# Antibody substitutions against a YgiT-type zinc finger domain protein

Target, a YgiT-type zinc finger domain protein from the Terrabacteria group: MFRCQKCKKWLKNITTETDVVYDGTIYHATNVPAKICPECGKITIYEIIQERIVQYATQRNVKNIDYAECENEEASASQLIL

Starting antibody Fv, numbered sequentially along each chain: VH: EVQLVESGGGLVKPGGSLKLSCTASGFTISNYFMSWVRQTPEKRLEWVAFITKDGNLKYYPDTVKGRFTISRDNAENTLYLQMSSLKSEDTAIYYCARNRQWPIRYWGLGTTLTVSS VL: DIQMTQSPSSLSASLGGRVTITCKASQDISKYLAWYQHKPGKGPRLLIHYTSYLEPGIPSRFSGSGSGRDYSFSISNLEPEDVATYYCLQYDSRGSFGAGTKLELK

Folding the sequences together gives this model.
């Protein structure tokens, strides 16, 4: 779960940039939460995060997002009562 | 425009030491993972060092581990490669590279290291 | 470490022709494979990422395909500017390059 499958070391939290390919479209995201193995350097971005990249980008009709900014916008919007 | 300019290459005897520098312009390296890649005289490309944004994690292949140290000075927008215990096999063109993630999109012009008696 | 076996080591082809280069990984790399062009005196140029996606500004005569361990790269309608050495790079775990393929024109 929170260990590198190859090295068995505990993964560390980082942020990174990534591309996510969905339905033939490339989406670019910055400030994406990810895990890195301190031994081998493999970076893993969990599927739920990749799904949210696509969700945030499609909701905004863009192909480039700042993931952390999208998270902050969603949190602020959920506090509004209309 | 993104630019990476390496410097500090030269001729060194086996067992010697040398420090390479890479100055970035058009972007702030503090936002990026950085790496060094070399091209051998046989035209093979080999990854030699990788450093995370904050410099807290550094990675090396076994061929250079213990002899090479990658470092960064984010305030000076500069990446370094300290090399020691140099061998003839270390003769190569050394490239500085910016990672968005893998794969590497932006490469420098290269600086040449020759290790020879 | 993931080893990349790139074939062939060199190619000679005519203007307007088509060439294909292959890379085989020592394990499944889940399409995390890139192709680079390298000319002397310049840094390598990224052509294709994630097996088949062209970088901005790369002509469509460059293409890539593959999955699992087996990947290929093709250039159609060869032009003089395509004279270069081409490399695959796997980026599933760390980075490792294929040995390169030198392309020359007849």
């Amino acid at each position: 779960m929170f260990r590198c499958q190859k090295c068995k070391k505990w993964l560390k939290n980082i942020t990174t940039e990534t591309d996510v390919v969905y339905d033939g479209t490339i989406y670019h995201a910055t400030n994406v939460p990810a895990k890195i193995c301190p031994e081998c350097g493999k970076i893993t971005i969990y599927e739920i995060i990749q799904e949210r990249i696509v969700q945030y980008a499609t909701q905004r009709n863009v192909k480039n997002i700042d993931y952390a900014e999208c998270e902050n916008e969603e949190a602020s919007a959920s506090q509004l009562i209309l | 425009e993104v630019q990476l300019v390496e410097s500090g290459g030269g001729l060194v005897k086996p067992g010697g030491s040398l420090k390479l520098s890479c100055t970035a312009s058009g972007f702030t390296i503090s936002n990026y993972f950085m790496s060094w890649v070399r091209q051998t005289p046989e035209k093979r490309l080999e990854w030699v060092a990788f450093i995370t944004k904050d410099g807290n994690l550094k990675y090396y292949p076994d061929t250079v581990k213990g002899r090479f140290t990658i470092s960064r000075d984010n305030a000076e927008n500069t990446l370094y490669l300290q090399m020691s215990s140099l061998k003839s096999e270390d003769t190569a063109i050394y490239y500085c590279a910016r990672n968005r993630q893998w794969p590497i999109r932006y490469w420098g012009l290269g600086t040449t290291l020759t290790v020879s008696s | 470490d993931i080893q990349m076996t790139q074939s062939p080591s060199s190619l000679s082809a005519s203007l307007g022709g088509r060439v294909t280069i292959t890379c085989k990984a020592s394990q499944d790399i889940s399409k995390y494979l890139a192709w680079y062009q390298h000319k002397p005196g310049k840094g390598p140029r990224l052509l294709i990422h994630y097996t088949s996606y062209l970088e901005p500004g790369i002509p469509s005569r460059f293409s890539g395909s593959g999955s699992g361990r087996d990947y290929s790269f093709s250039i159609s309608n060869l032009e003089p500017e395509d004279v270069a050495t081409y490399y695959c790079l796997q980026y599933d775990s760390r980075g490792s390059f294929g040995a390169g393929t030198k392309l020359e024109l007849k």

All structures and effects described here were computed, and none has been confirmed by experiment.

## Design 1: heavy-chain N31D and R100K

Heavy-chain N31 had no stable target contact, while R100 packed against target E17 and formed a salt bridge with it. Predicted affinity fell with N31D and R100K. No reliable pose emerged, so neither the added acid nor the shorter base could be singled out. The starting design remained the incumbent.

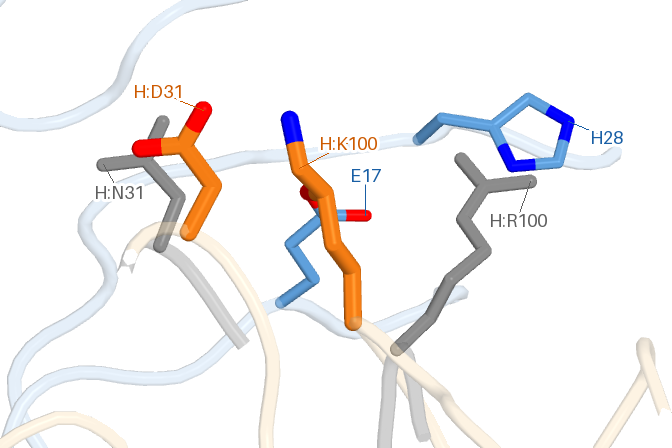
Heavy-chain R100K and N31D with target E17 and H28, showing old side chains in gray, new ones in orange and target residues in blue. These views use one predicted model apiece and draw its polar contacts as dashes; the text follows the consensus of the predictions, so the two can differ.

## Design 2: heavy-chain Y32H and N56S, light-chain E55Q and S93T

Heavy-chain Y32 rested against target E17, and light-chain S93 grazed target K42. The other two positions lacked lasting contacts. The calculation favored the set, which became the incumbent. Heavy-chain H32 hydrogen-bonded to E17, although heavy-chain Q101 lost its bond to target T18. Histidine plausibly suited the carboxylate, but its contribution was not isolated.

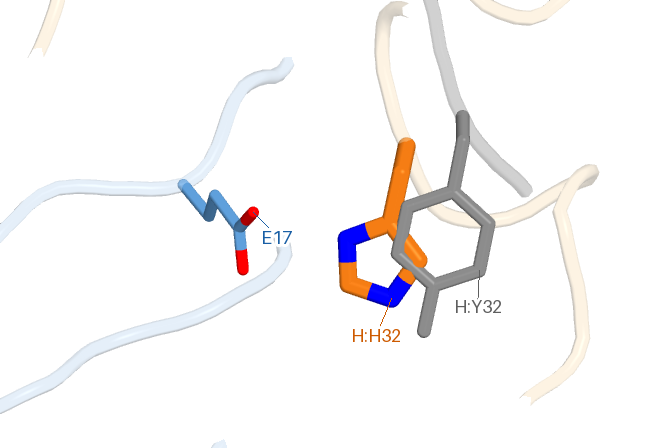
Heavy-chain Y32H with target E17.

## Design 3: heavy-chain F33I, F50Y and R98K, light-chain Y32R

Heavy-chain F33 packed against target I14 and I43, F50 brushed I43, and R98 formed a salt bridge with target E17. Light-chain Y32 had no consistent contact. The variant was expected to be a much weaker binder and was discarded. It could not be placed reliably, and disturbed packing around the target isoleucines was only one possible cause.

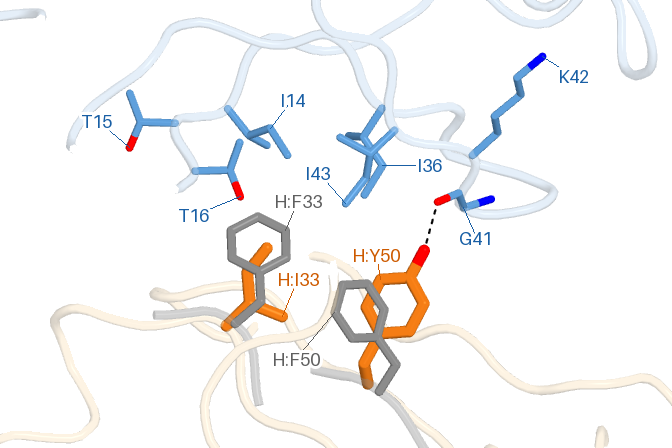
Heavy-chain F33I and F50Y with target residues including I14, T16 and I43.

## Design 4: heavy-chain R105D

R105D reversed the charge of a CDR-H3 residue that formed a salt bridge with target D19. Predicted affinity rose, and the substitution was carried forward. D105 itself made no stable contact. Instead, heavy-chain R100 took over the D19 salt bridge and hydrogen-bonded to target H28, while heavy-chain W102 shifted from target T18 to G41. Removing a competing arginine may have let the loop settle more favorably.

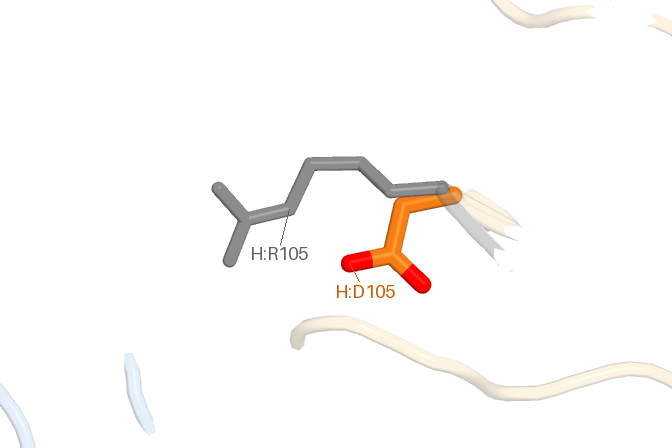
Heavy-chain R105D, with the old binder laid onto the new pose and no target residue close enough to draw.

## Design 5: heavy-chain F33Y, L57Y and Q101N, light-chain D92S

Heavy-chain F33 contacted target I14, T16 and I43, L57 lay against target K12, I36 and P38, and Q101 packed on I43. Light-chain D92 paired with target K42. The calculation strongly disfavored these substitutions, and none was kept. No dependable pose was obtained. Crowding by the tyrosines, the shorter amide or the missing acid could each have contributed.

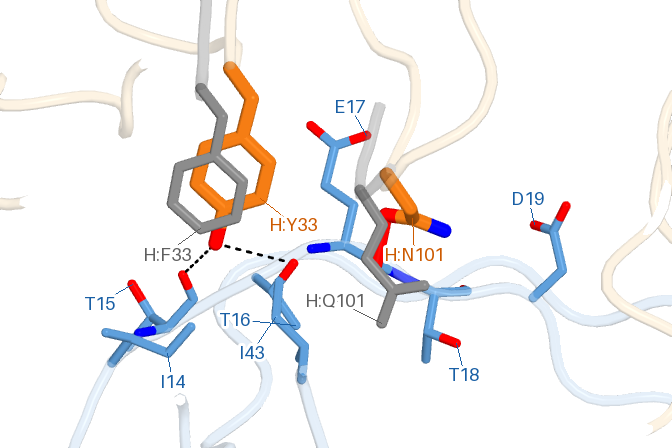
Heavy-chain Q101N and F33Y with target residues including I14, T16, T18 and I43.

## Design 6: heavy-chain Y59R, light-chain D92S

Heavy-chain Y59 covered target I36 and P38 through G41 and hydrogen-bonded to the C37 backbone. Light-chain D92 formed the salt bridge with target K42. Predicted affinity fell sharply with Y59R and D92S, so the incumbent stood. The pose was uncertain, but losing both a broad aromatic surface and an ion pair offered a plausible explanation.

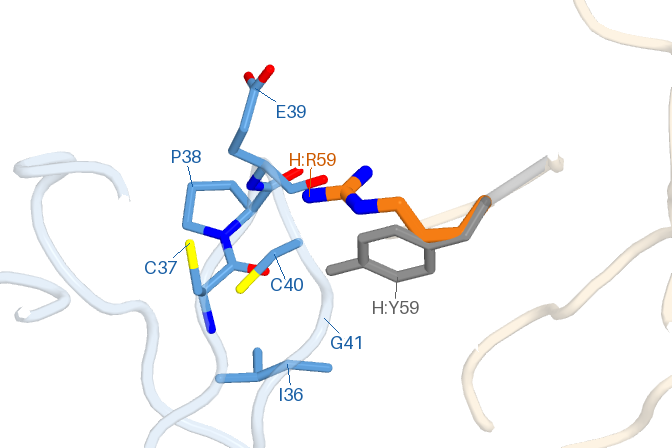
Heavy-chain Y59R, laid onto the earlier design's pose, with target I36 through G41.

## Design 7: heavy-chain F33H, light-chain D92E

F33H altered the heavy-chain ring lying on target I14, T16 and I43, and D92E lengthened the light-chain partner of target K42. The pair was expected to enhance affinity and was adopted. H33 traded packing for a hydrogen bond to T16, while E92 preserved the salt bridge. Heavy-chain K53 gained a bond to target N31, light-chain Y50 met target V21, and heavy-chain W102 left I43. A polar ring may have suited the threonine, though the two substitutions were not separated.

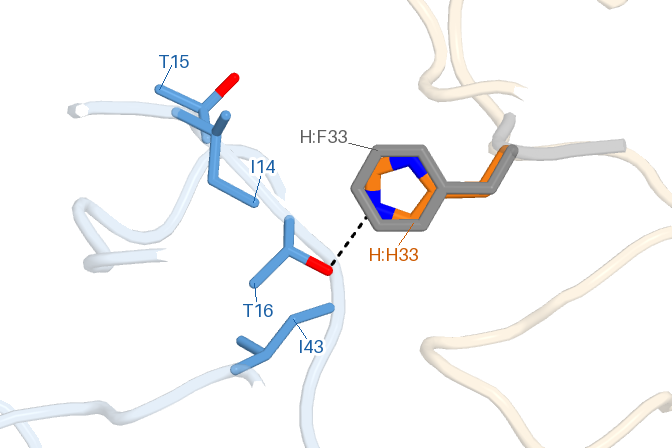
Heavy-chain F33H with target I14, T15, T16 and I43.

## Design 8: heavy-chain Y59N

Y59N placed a small amide where the CDR-H2 tyrosine had spanned target I36 through G41. This change alone was expected to reduce affinity greatly and was rejected. N59 hydrogen-bonded to the target E39 backbone but retained neither the packing nor the C37 bond. Heavy-chain R100 and W102 also lost packing on target H28 and G41, respectively. One polar contact apparently could not replace the ring's coverage of this cysteine-bearing turn.

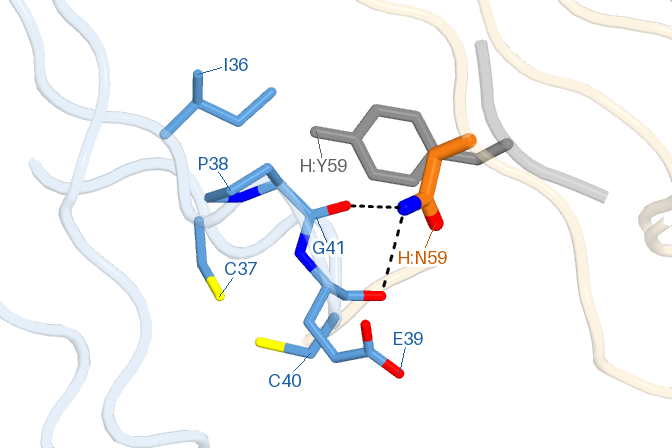
Heavy-chain Y59N with target I36 through G41.

## Design 9: heavy-chain H33F and R100K, light-chain E92D

Heavy-chain H33 was bonded to target T16, R100 engaged target D19 and H28, and light-chain E92 paired with target K42. Predicted affinity was essentially unchanged after H33F, R100K and E92D, and the incumbent was retained. F33 again packed on target I14, T16 and I43, K100 kept the D19 bridge and touched target E17, and D92 still paired with K42. These similar residues seemed workable alternatives, although gains and losses may have canceled.

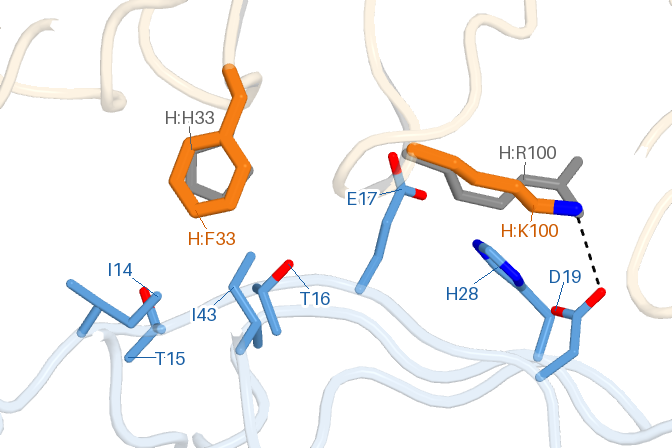
Heavy-chain R100K and H33F with target residues including T16, E17, D19 and I43.

## Design 10: heavy-chain L57T, N99Q and R100D, light-chain Y53R

Heavy-chain L57 packed on target K12, I36 and P38, N99 skimmed target E17, and R100 engaged target D19 and H28. Light-chain Y53 covered target V21 and I26. The combination was strongly disfavored by the calculation and was dropped. No trustworthy pose resulted. An acid facing D19 and more polar residues on two hydrophobic patches were all potential liabilities.

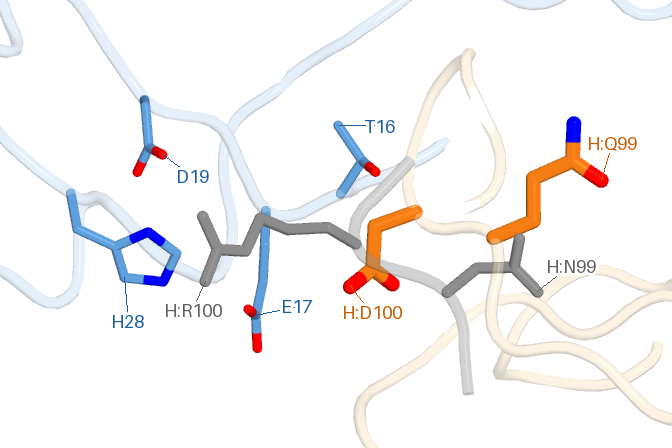
Heavy-chain R100D and N99Q with target T16, E17, D19 and H28.

## Design 11: heavy-chain P103L

P103L replaced a CDR-H3 proline that had no persistent target contact. The variant was expected to be a stronger binder and became the incumbent. L103 also stayed clear of the target, and heavy-chain R100 lost its packing on target H28. The contacts did not explain the gain, which might have come from a less constrained loop backbone.

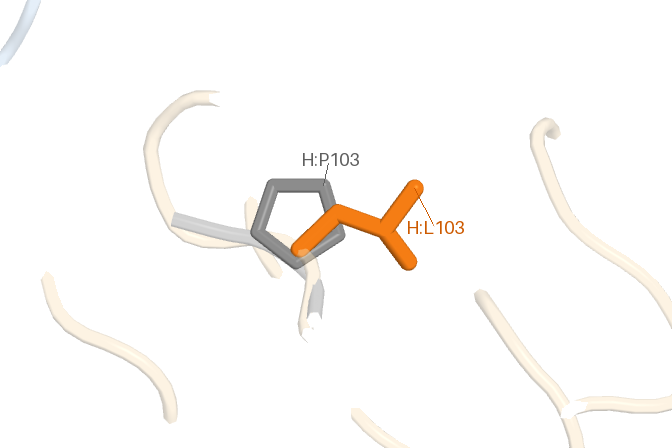
Heavy-chain P103L, with no target residue close enough to draw.

## Design 12: light-chain Y53W

Y53W enlarged the CDR-L2 ring resting on target V21 and I26. The calculation showed no clear preference, so tyrosine stayed. W53 kept both contacts and reached target D19, but light-chain H49 and Y50 lost their packing on I26 and V21, respectively. The larger ring appeared to gain surface at its neighbors' expense.

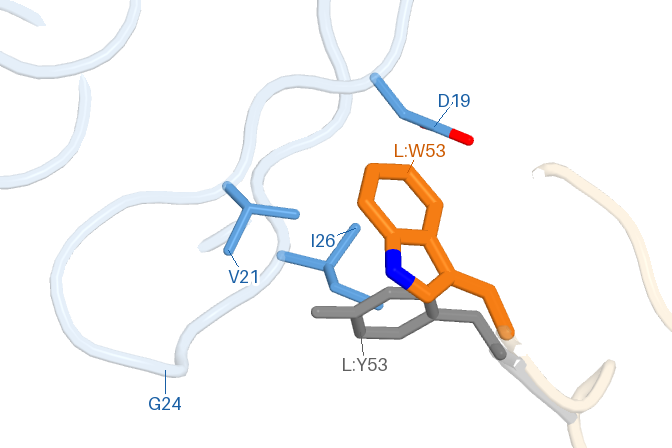
Light-chain Y53W with target D19, V21, G24 and I26.

## Design 13: light-chain R94Y

R94Y replaced a CDR-L3 arginine that hydrogen-bonded to the backbone of target E39 and C40 and packed against C40. Predicted affinity fell, and arginine was retained. Y94 only grazed C40, and the salt bridge between light-chain E92 and target K42 disappeared. Tyrosine probably could not reproduce arginine's reach and multiple hydrogen-bond donors.

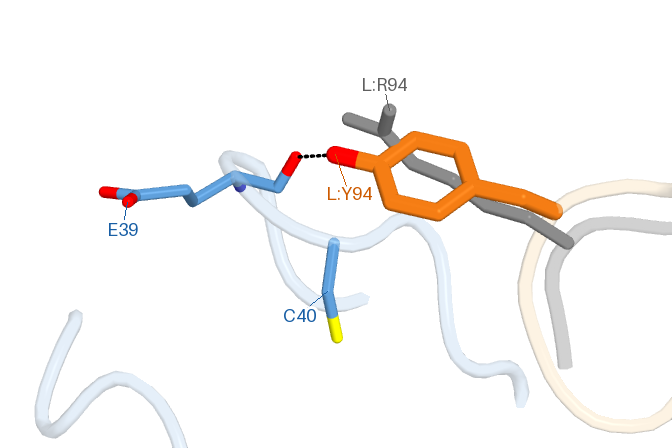
Light-chain R94Y with target E39 and C40.

## Design 14: heavy-chain I29F and H33D, light-chain R94P

Heavy-chain I29 had no regular contact, H33 bonded to target T16, and light-chain R94 held the target E39 and C40 backbone. With I29F, H33D and R94P, the antibody was expected to bind far more weakly, and the incumbent stood. Neither F29 nor D33 engaged the target, and P94 merely packed on target G41. Losing hydrogen bonds at two sites likely contributed.

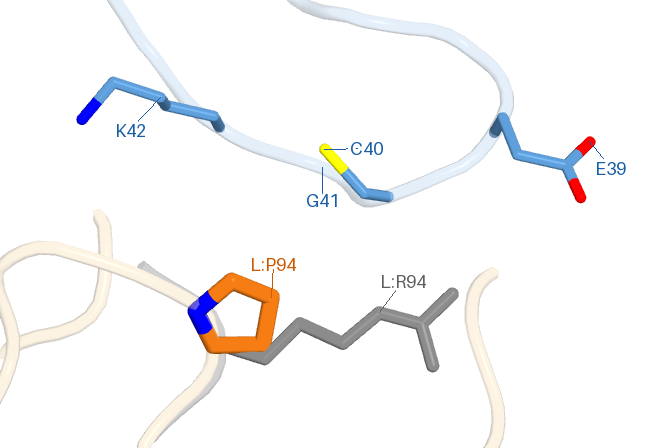
Light-chain R94P with target E39, C40, G41 and K42.

## Design 15: heavy-chain T52L, R100K and D105E

Heavy-chain T52 lightly touched target I36, R100 packed on target E17 and D19 while pairing with D19, and D105 had no stable contact. These substitutions were expected to enhance affinity and were carried forward. L52 packed on target I14 and I36, although heavy-chain L57 left I36. K100 kept the salt bridge and added target T18, whereas E105 sat near the like-charged E17. Better hydrophobic filling may have outweighed that repulsion, but no substitution was isolated.

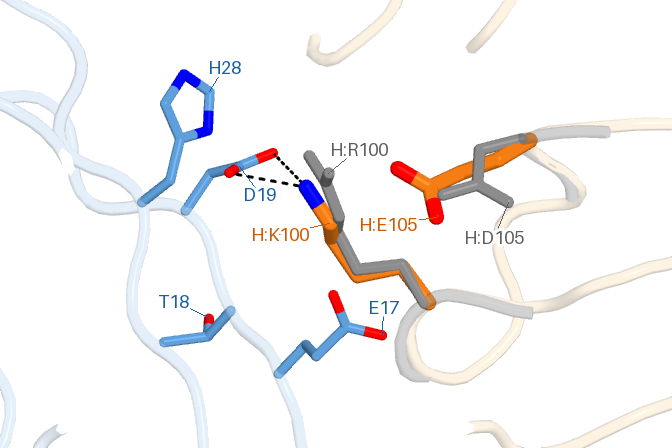
Heavy-chain R100K and D105E with target E17, T18, D19 and H28.

## Design 16: heavy-chain L52I and L57F

Heavy-chain L52 lay on target I14 and I36, and L57 on target K12 and P38. The calculation disfavored L52I with L57F, and both leucines stayed. I52 contacted only I14, while F57 exchanged K12 for I36. Heavy-chain Y59 lost its I36 and P38 packing and its bond to the target C37 backbone, suggesting that the new ring had crowded it.

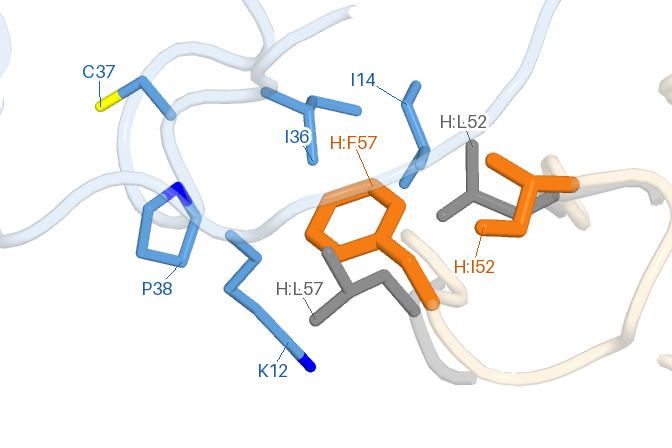
Heavy-chain L57F and L52I with target K12, I14, I36, C37 and P38.

## The resulting antibody

Design 15 was the best overall, with a confidently modeled interface and much higher predicted affinity than the start. It carried heavy-chain Y32H, F33H, T52L, N56S, R100K, P103L and R105E, and light-chain E55Q, D92E and S93T.

Final sequence: VH: EVQLVESGGGLVKPGGSLKLSCTASGFTISNHHMSWVRQTPEKRLEWVAFILKDGSLKYYPDTVKGRFTISRDNAENTLYLQMSSLKSEDTAIYYCARNKQWLIEYWGLGTTLTVSS VL: DIQMTQSPSSLSASLGGRVTITCKASQDISKYLAWYQHKPGKGPRLLIHYTSYLQPGIPSRFSGSGSGRDYSFSISNLEPEDVATYYCLQYETRGSFGAGTKLELK

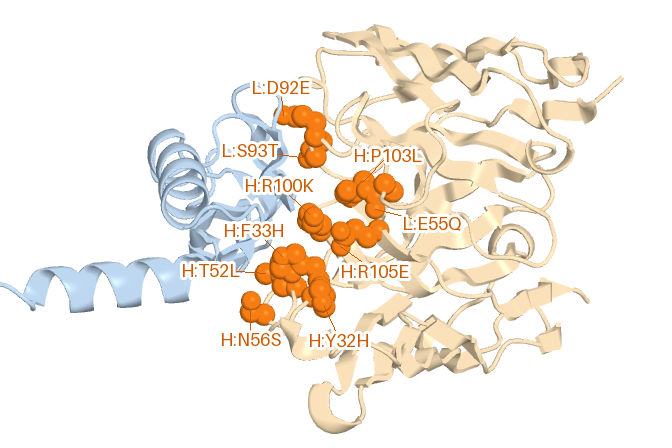
The final complex, with the target in pale blue, the binder in pale orange and side chains that differ from the start as orange spheres.

## What the predictions favored for this target

The clearest preferences lay at the target turn from I36 to G41. Single substitutions supported a broad tyrosine ring at heavy-chain 59 and a backbone-binding arginine at light-chain 94. Nearby, the predictions favored leucines at heavy-chain 52 and 57, covering target I14, I36 and P38 without crowding the tyrosine.

Along target T16 to D19, the favored design offered hydrogen-bonding histidines at heavy-chain 32 and 33, glutamine at 101 and a basic residue at 100. Phenylalanine at 33 also appeared workable. Target K42 was matched by an acid at light-chain 92, and target V21 and I26 by light-chain aromatics, with no predicted benefit from tryptophan at 53. The calculation also preferred an acid to arginine at heavy-chain 105 and leucine to proline at 103, probably through indirect effects on CDR-H3.

The predictions argued against shrinking heavy-chain Y59 or replacing light-chain R94. Less certainly, because these changes came in groups, they discouraged bulky rings at heavy-chain 57, an acid at heavy-chain 33 or 100, and removal of the acid facing target K42.